# Substitutions in a minibinder against a pectinesterase inhibitor domain

The target, a pectinesterase inhibitor domain from *Dillenia turbinata*: MSSRPSMSPKFFILFHVVFSVIVASQGDPVEDICNKTPYPNLCTSIAKEAGVKEADAKKIGLAVFEKDNAKAIETLNFIKQLLNQKPDPSILKPLQDCSGSYEAVVTEMGPIRDGLALGNPKFAEQYANSCATEANNCEGYFPPSKSPLTDKNKDVHDLSAVIATLAHLLL

The starting 76-residue minibinder: MESIKEELYRLFDLAQSSRDSGTPFSSDNFDKLTDSIDKYYPGSSPKDRVKRARLMSKLFKLVYVDGKPNIDERNQ

Predicted complex (target, then binder):
Amino acid sequence: MSSRPSMSPKFFILFHVVFSVIVASQGDPVEDICNKTPYPNLCTSIAKEAGVKEADAKKIGLAVFEKDNAKAIETLNFIKQLLNQKPDPSILKPLQDCSGSYEAVVTEMGPIRDGLALGNPKFAEQYANSCATEANNCEGYFPPSKSPLTDKNKDVHDLSAVIATLAHLLL
Amino acid sequence: MESIKEELYRLFDLAQSSRDSGTPFSSDNFDKLTDSIDKYYPGSSPKDRVKRARLMSKLFKLVYVDGKPNIDERNQ
Repeated sequence: MSSRPSMSPKFFILFHVVFSVIVASQGDPVEDICNKTPYPNLCTSIAKEAGVKEADAKKIGLAVFEKDNAKAIETLNFIKQLLNQKPDPSILKPLQDCSGSYEAVVTEMGPIRDGLALGNPKFAEQYANSCATEANNCEGYFPPSKSPLTDKNKDVHDLSAVIATLAHLLL
Repeated sequence: MESIKEELYRLFDLAQSSRDSGTPFSSDNFDKLTDSIDKYYPGSSPKDRVKRARLMSKLFKLVYVDGKPNIDERNQ
């Protein structure tokens, strides 16, 4: 009774290809959601830091929200600090206008959180887009190269844009 | 503007009454209330956005009970 090879080279190659596809299709479910946002790496890193492991746009959105809200409050406080330090006249009015913009951003964080947490993603998307717009407006108030808020405005804009997309996926 | 303000107060009073009695708030009145908030503060200025967002937060507080919306089902 002779032994037969259990597998031909062609079957062995097909098995490897099928196994590789299966492993690739079991990729990172957080990345699958975050790759739909305009800032996939920002989205993924925040969700993983928060311990989100599922392809769950609501959980990811709430994790991104915590960073956005904290950055918005930090930015408003920083603007108020700069205004108290008698800033250069060329940026005084831009800082005053940004203070108004960030009062709105911080206040609009309420409807974002409630929309995500309570299952009304339409309002979360609406107010997240508003926050992204206000951050861009603030940056645009400054003369070229004069903004002391460029990194903070980019952070709030990008975080809010991620939230807006995640809320849109929940419609 | 006086009639828009009166409608806004009337609708918030209805939402408050619904919450106090534990009955679902009307989906038609929810839509009217969101429209009235937008009409009462229609501007795009930061001050208008703050006032509008505060009224929306008040509405959410009134219509959500234990993290679930207490609004009747929409007809259709």

The site is a mostly helical target surface between Gly100 and Glu134, combining small, acidic and aromatic residues. The binder meets it mainly through helix 3, assisted by helix 2 and a loop. Below, residues numbered 100 or higher are the target's, and the rest are the binder's. All structures and binding changes are computational predictions, unconfirmed by measurement. Each mutant derives from the running best, initially the starting design.

## 1. Positions 49 and 60

The predicted effect of p.Arg49Met + p.Phe60Tyr on binding is negative. Arg49 forms a salt bridge with target Glu134 and a hydrogen bond to Ser130, while Phe60 rests against Asp114, Asn120 and Phe123. The mutant cannot be placed reliably, but losing the charge pair is a plausible cost.

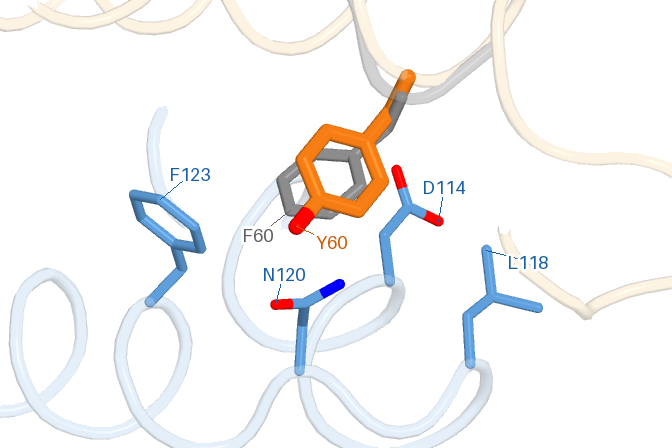
Substitution p.Phe60Tyr, overlaid on the earlier pose near Asp114, Asn120 and Phe123, with the old side chain gray, the new orange and target residues blue. In every panel, a dashed line is a polar contact in that particular model; only those that persist from model to model count as bonds in the text.

## 2. Positions 53, 64 and 69

Once p.Ala53Tyr + p.Tyr64Asn + p.Pro69Met is made, the modelled interaction is severely undermined. Ala53 lies against target Thr107 and Glu108, Tyr64 contacts Leu118 and Asn120, and Pro69 grazes Leu118. No dependable pose emerges; a ring at 53 may crowd the target helix.

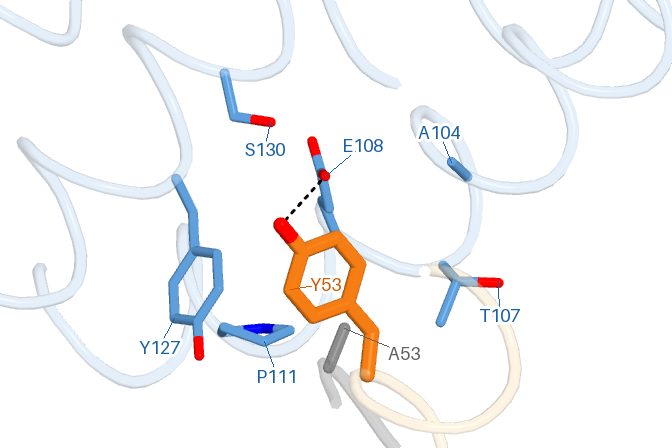
Substitution p.Ala53Tyr beside target Thr107, Glu108 and Tyr127.

## 3. Positions 44, 53 and 60

Against the running best, the p.Ser44Val + p.Ala53Gln + p.Phe60Met variant loses heavily on predicted affinity. Ser44 only brushes target Glu134, so the closely packed positions 53 and 60 are likelier causes, although the new contacts are uncertain.

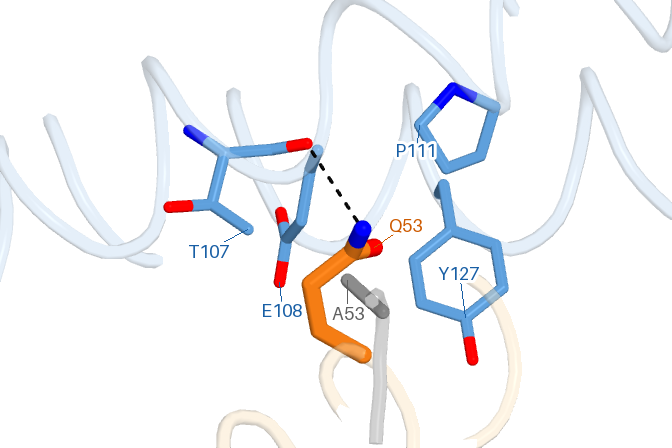
Substitution p.Ala53Gln beside target Thr107, Glu108 and Pro111.

## 4. Positions 30, 46 and 53

The mutant p.Phe30Asn + p.Pro46Asp + p.Ala53Lys is predicted to be a much worse binder. Nonpolar residues resting on target Phe123 (Phe30) and on Gly100 and Ser101 (Pro46) become polar. Lys53 might have paired with Glu108, but no credible complex forms to support this.

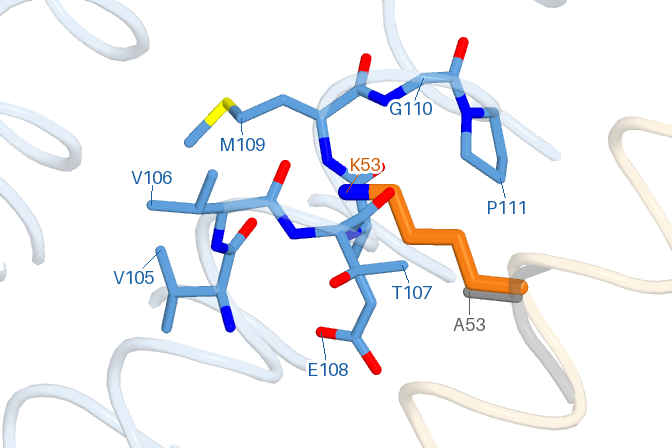
Substitution p.Ala53Lys, overlaid on the earlier pose near target Thr107 and Glu108.

## 5. Positions 12 and 60

The computed effect of p.Phe12Ile + p.Phe60Leu on binding is positive, and both substitutions are carried forward. Position 12, in helix 1, makes no lasting target contact. Leu60 retains Asp114 and Phe123 but releases Asn120. Elsewhere, Met56 gains Pro111 and Pro69 settles on Leu118, while Arg54 loosens from Thr107 and Tyr64 loses its Asn120 hydrogen bond. The smaller leucine may let helix 3 reseat, though neither substitution is tested alone.

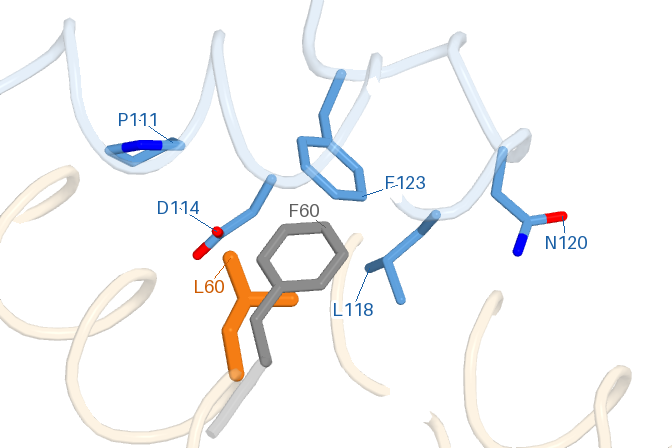
Substitution p.Phe60Leu among target Asp114, Asn120 and Phe123.

## 6. Positions 30, 35 and 57

Once p.Phe30His + p.Asp35Glu + p.Ser57Ala is made, the predicted interaction is greatly undermined. Whereas Phe30 covers target Asn120 and Phe123, the more polar histidine merely skims Asn120, and positions 35 and 57 lose their faint contacts. The binder shifts, lifting Pro46 off Gly100 and Ser101 and breaking an Arg49 hydrogen bond to Ser130.

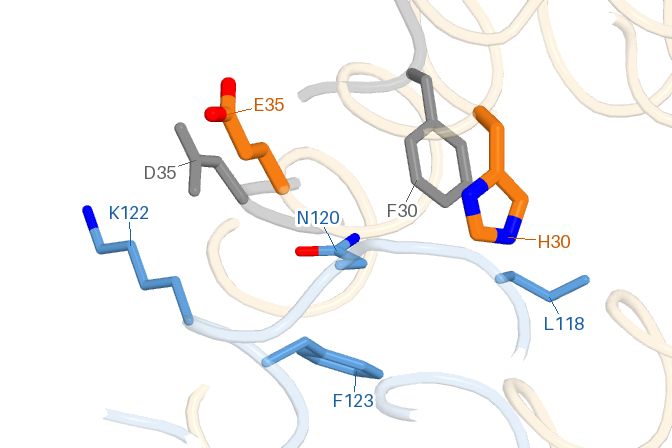
Substitutions p.Phe30His and p.Asp35Glu near target Asn120, Lys122 and Phe123.

## 7. Positions 30, 50 and 54

Against the running best, the p.Phe30Met + p.Val50Ile + p.Arg54Tyr variant loses substantially on modelled affinity. Val50 sits on target Glu103, Ala104 and Thr107, with Arg54 at the edge of Thr107. Enlarging one and making the other aromatic could crowd this patch, but the pose is too uncertain to tell.

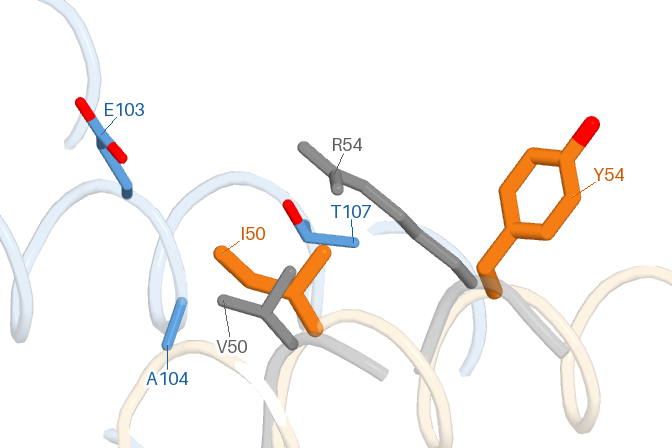
Substitutions p.Val50Ile and p.Arg54Tyr facing target Glu103, Ala104 and Thr107.

## 8. Positions 12, 23 and 60

The mutant p.Ile12Phe + p.Thr23Glu + p.Leu60Phe is expected to be a worse binder. It restores both original phenylalanines, and Phe60 regains target Asn120. The outcome is consistent with a preference for the Ile12 and Leu60 pair, although Glu23, off the interface, may contribute.

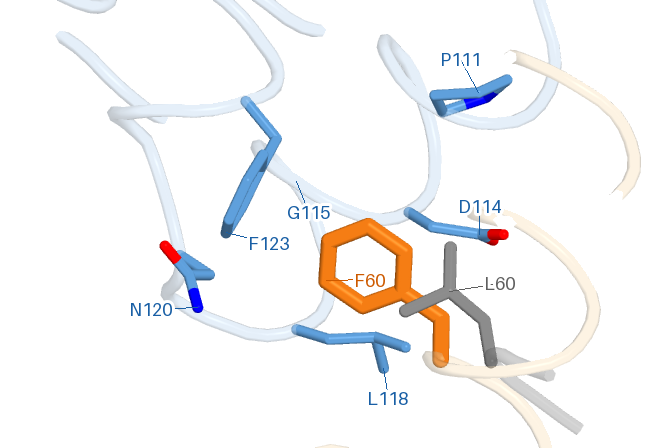
Substitution p.Leu60Phe among target Asp114, Asn120 and Phe123.

## 9. Positions 54 and 60

The predicted effect of p.Arg54Met + p.Leu60Gly on binding is strongly negative, leaving no trustworthy pose. Glycine removes the side chain that meets target Asp114 and Phe123 and may destabilize helix 3, while methionine removes a positive charge near an acidic surface.

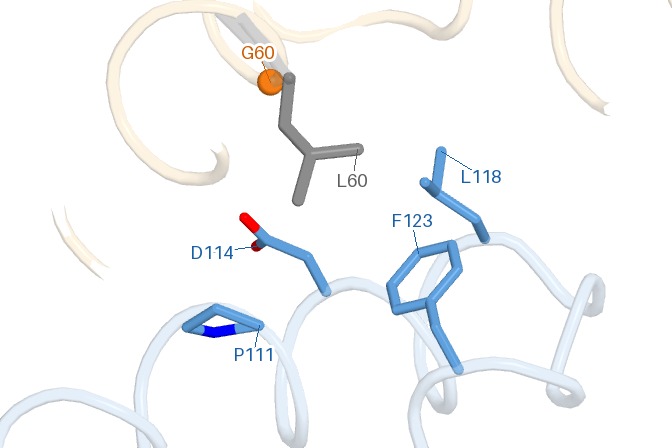
Substitution p.Leu60Gly, overlaid on the earlier pose near target Asp114 and Phe123.

## 10. Positions 35, 38 and 74

Once p.Asp35Ala + p.Asp38Glu + p.Arg74His is made, the computed interaction is sharply undermined. The longer Glu38 gains a hydrogen bond to target Tyr127, while positions 35 and 74 lose marginal contacts with Lys122 and Asn120, respectively. These small changes do not explain so large a decline.

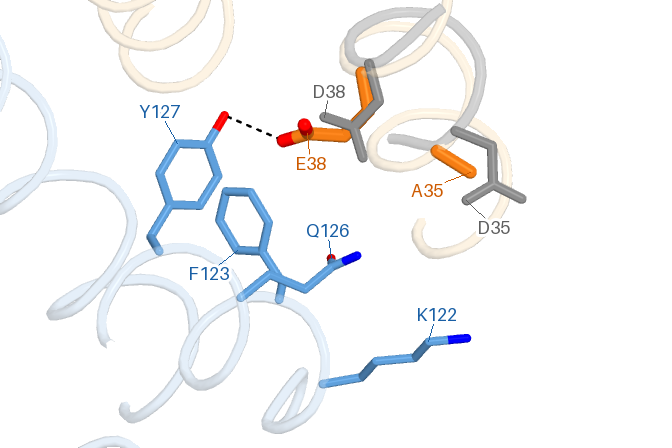
Substitutions p.Asp38Glu and p.Asp35Ala near target Lys122, Gln126 and Tyr127.

## 11. Positions 49 and 50

Against the running best, the p.Arg49Leu + p.Val50Leu variant loses heavily on predicted affinity and lacks a reliable placement. Leu49 cannot reproduce arginine's bonds to target Ser130 and Glu134, and Leu50, branching farther from the backbone than valine, may fit Ala104 and Thr107 poorly.

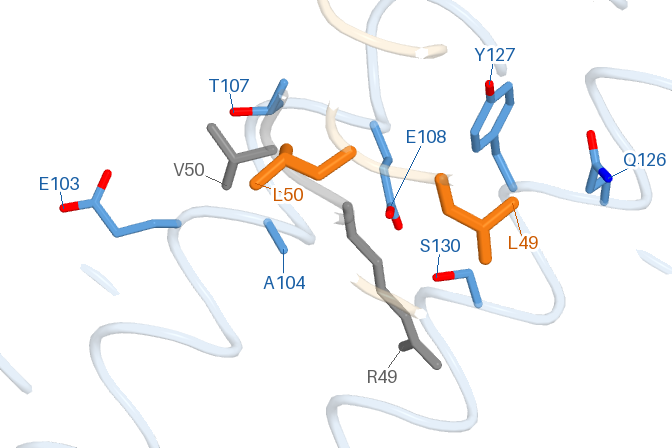
Substitutions p.Arg49Leu and p.Val50Leu near target Ala104, Thr107 and Ser130.

## 12. Positions 38, 46 and 53

The mutant p.Asp38Asn + p.Pro46Val + p.Ala53Leu is modelled as a far worse binder, with no convincing complex. Asp38 is peripheral, but Pro46 and Ala53 lie directly against the target. Aromatic, polar, charged and aliphatic replacements of Ala53 have all accompanied large losses, suggesting limited room beside Thr107 and Glu108.

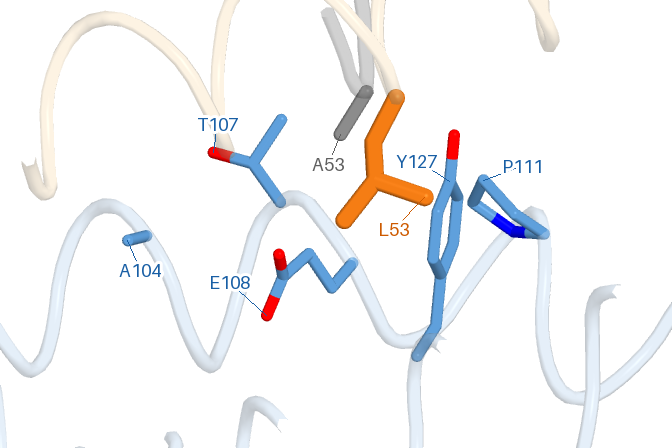
Substitution p.Ala53Leu, overlaid on the earlier pose near target Thr107, Glu108 and Tyr127.

## 13. Positions 23 and 42

The computed effect of p.Thr23Glu + p.Pro42Ile on binding is strongly negative. Neither loop position touches the target steadily, yet Leu60 loses Phe123. Altered loop geometry may be responsible, which the contacts cannot establish.

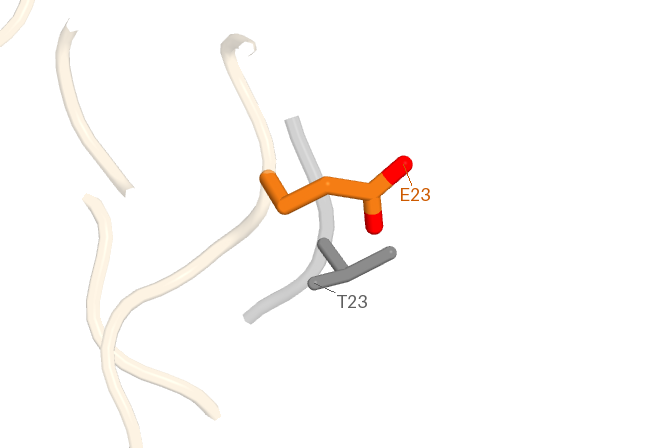
Substitution p.Thr23Glu, with no target residue near enough to draw.

## 14. Positions 46, 49 and 64

Once p.Pro46Gly + p.Arg49Asn + p.Tyr64His is made, the predicted interaction is severely undermined and the pose becomes uncertain. Glycine forfeits proline's packing on target Gly100 and Ser101, asparagine cannot form the Glu134 salt bridge, and histidine offers Leu118 less nonpolar surface.

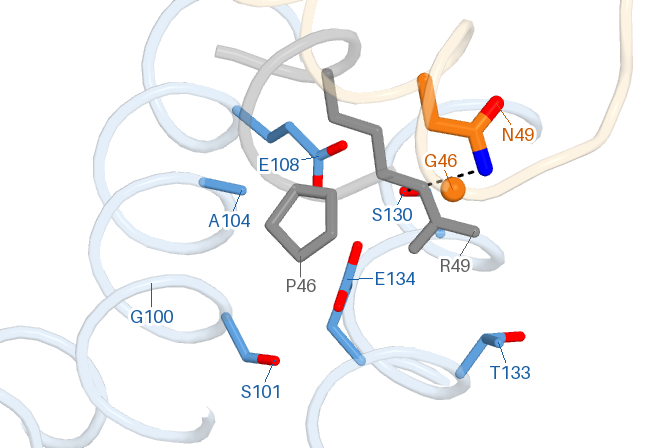
Substitutions p.Arg49Asn and p.Pro46Gly near target Gly100, Ser101, Ser130 and Glu134.

## 15. Positions 30, 35 and 57

Against the running best, the p.Phe30Met + p.Asp35Asn + p.Ser57Thr variant roughly ties on predicted affinity and is not adopted. Met30 exchanges target Asn120 and Phe123 for Leu118, Asn35 leaves Lys122, and Thr57 extends lightly to Gly110 and Asp114. New packing by Arg49 on Ala104 and Glu108, and by Val63 on Leu118, may offset the losses.

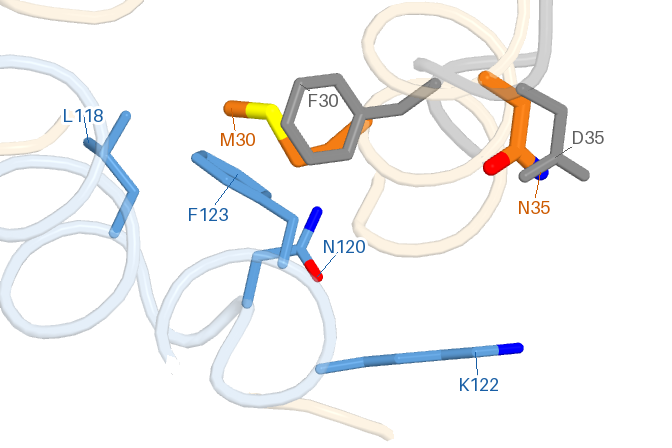
Substitutions p.Phe30Met and p.Asp35Asn near target Leu118, Lys122 and Phe123.

## 16. Positions 50, 56 and 57

The mutant p.Val50Ile + p.Met56His + p.Ser57Trp is predicted to be a much better binder and becomes the running best. Ile50 keeps valine's partners. His56 trades methionine's contact with target Pro111 for Phe123 and Tyr127, hydrogen-bonding to the latter. Where serine scarcely reached the target, Trp57 covers Gly110, Pro111 and Asp114 and hydrogen-bonds to Asp114.

Ala53 moves from Thr107 to Tyr127, the Arg52 backbone bonds to Tyr127, and Leu60 reaches Asn120, while Pro46 leaves Ser101 and Arg49 loses a bond to Ser130. The new rings plausibly help by combining packing with polar bonding, but no substitution is isolated. Ile50 also appeared in mutant 7, so it is no guarantee of improvement.

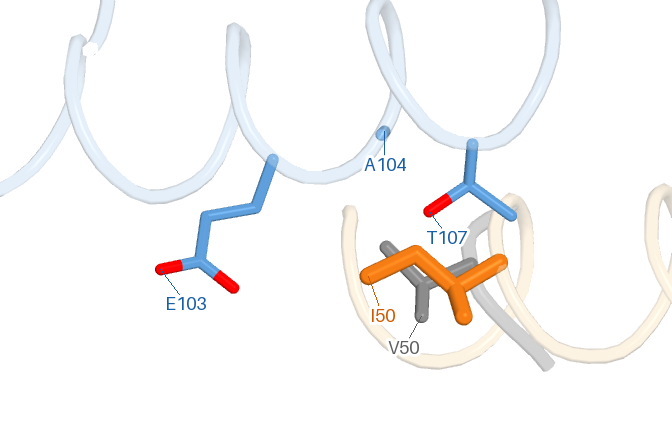
Substitution p.Val50Ile against target Glu103, Ala104 and Thr107.

## 17. Positions 8, 36 and 40

The predicted effect of p.Leu8Val + p.Ser36Leu + p.Tyr40Glu on binding is positive, and all three are retained. These positions in helices 1 and 2 make no persistent target contact before or after. The interface does not explain the gain, which may arise within the binder's fold.

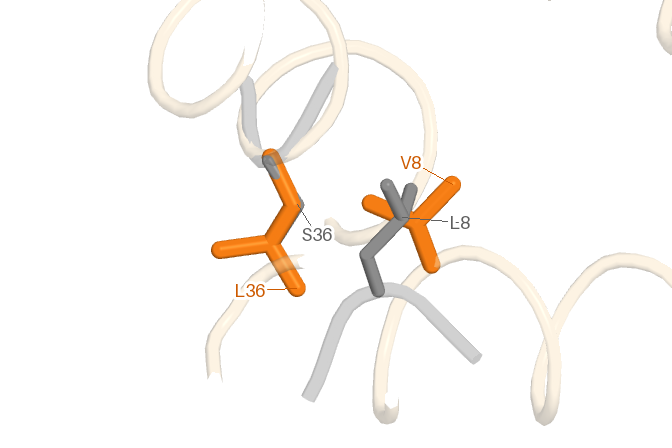
Substitutions p.Leu8Val and p.Ser36Leu, with no target residue near enough to draw.

## The final design and what the target favors

Mutant 17 is the overall best. It accumulates the substitutions of mutants 5, 16 and 17, has a confidently modelled interface, and is predicted to bind far better than the starting design.

Its sequence: MESIKEEVYRLIDLAQSSRDSGTPFSSDNFDKLTDLIDKEYPGSSPKDRIKRARLHWKLLKLVYVDGKPNIDERNQ

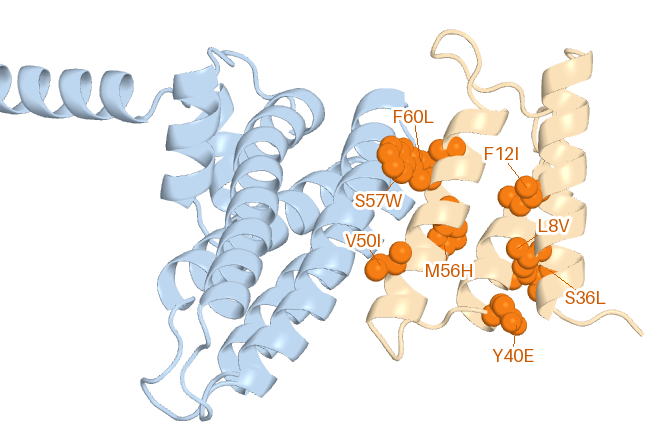
The final complex, with the target pale blue, the binder pale orange and side chains differing from the start as orange spheres.

The predictions favor an interface carried by helix 3. At one end, they favor proline at 46 against target Gly100, arginine at 49 pairing with Glu134, and a β-branched residue at 50 over Glu103, Ala104 and Thr107. In the middle, they favor alanine at 53, histidine at 56 against Phe123 and Tyr127, and tryptophan at 57 across Gly110, Pro111 and Asp114. Leucine at 60 meets Asp114, Asn120 and Phe123. Outside this helix, binder Thr34, Asp38 and Tyr64 engage Phe123, Gln126 and Leu118, respectively.

The predictions disfavor enlarging Ala53, neutralizing Arg49, replacing Pro46, making position 30 polar or placing glycine at 60. Because every mutant combines substitutions, these preferences remain inferences, and positions away from the interface should not be assumed neutral.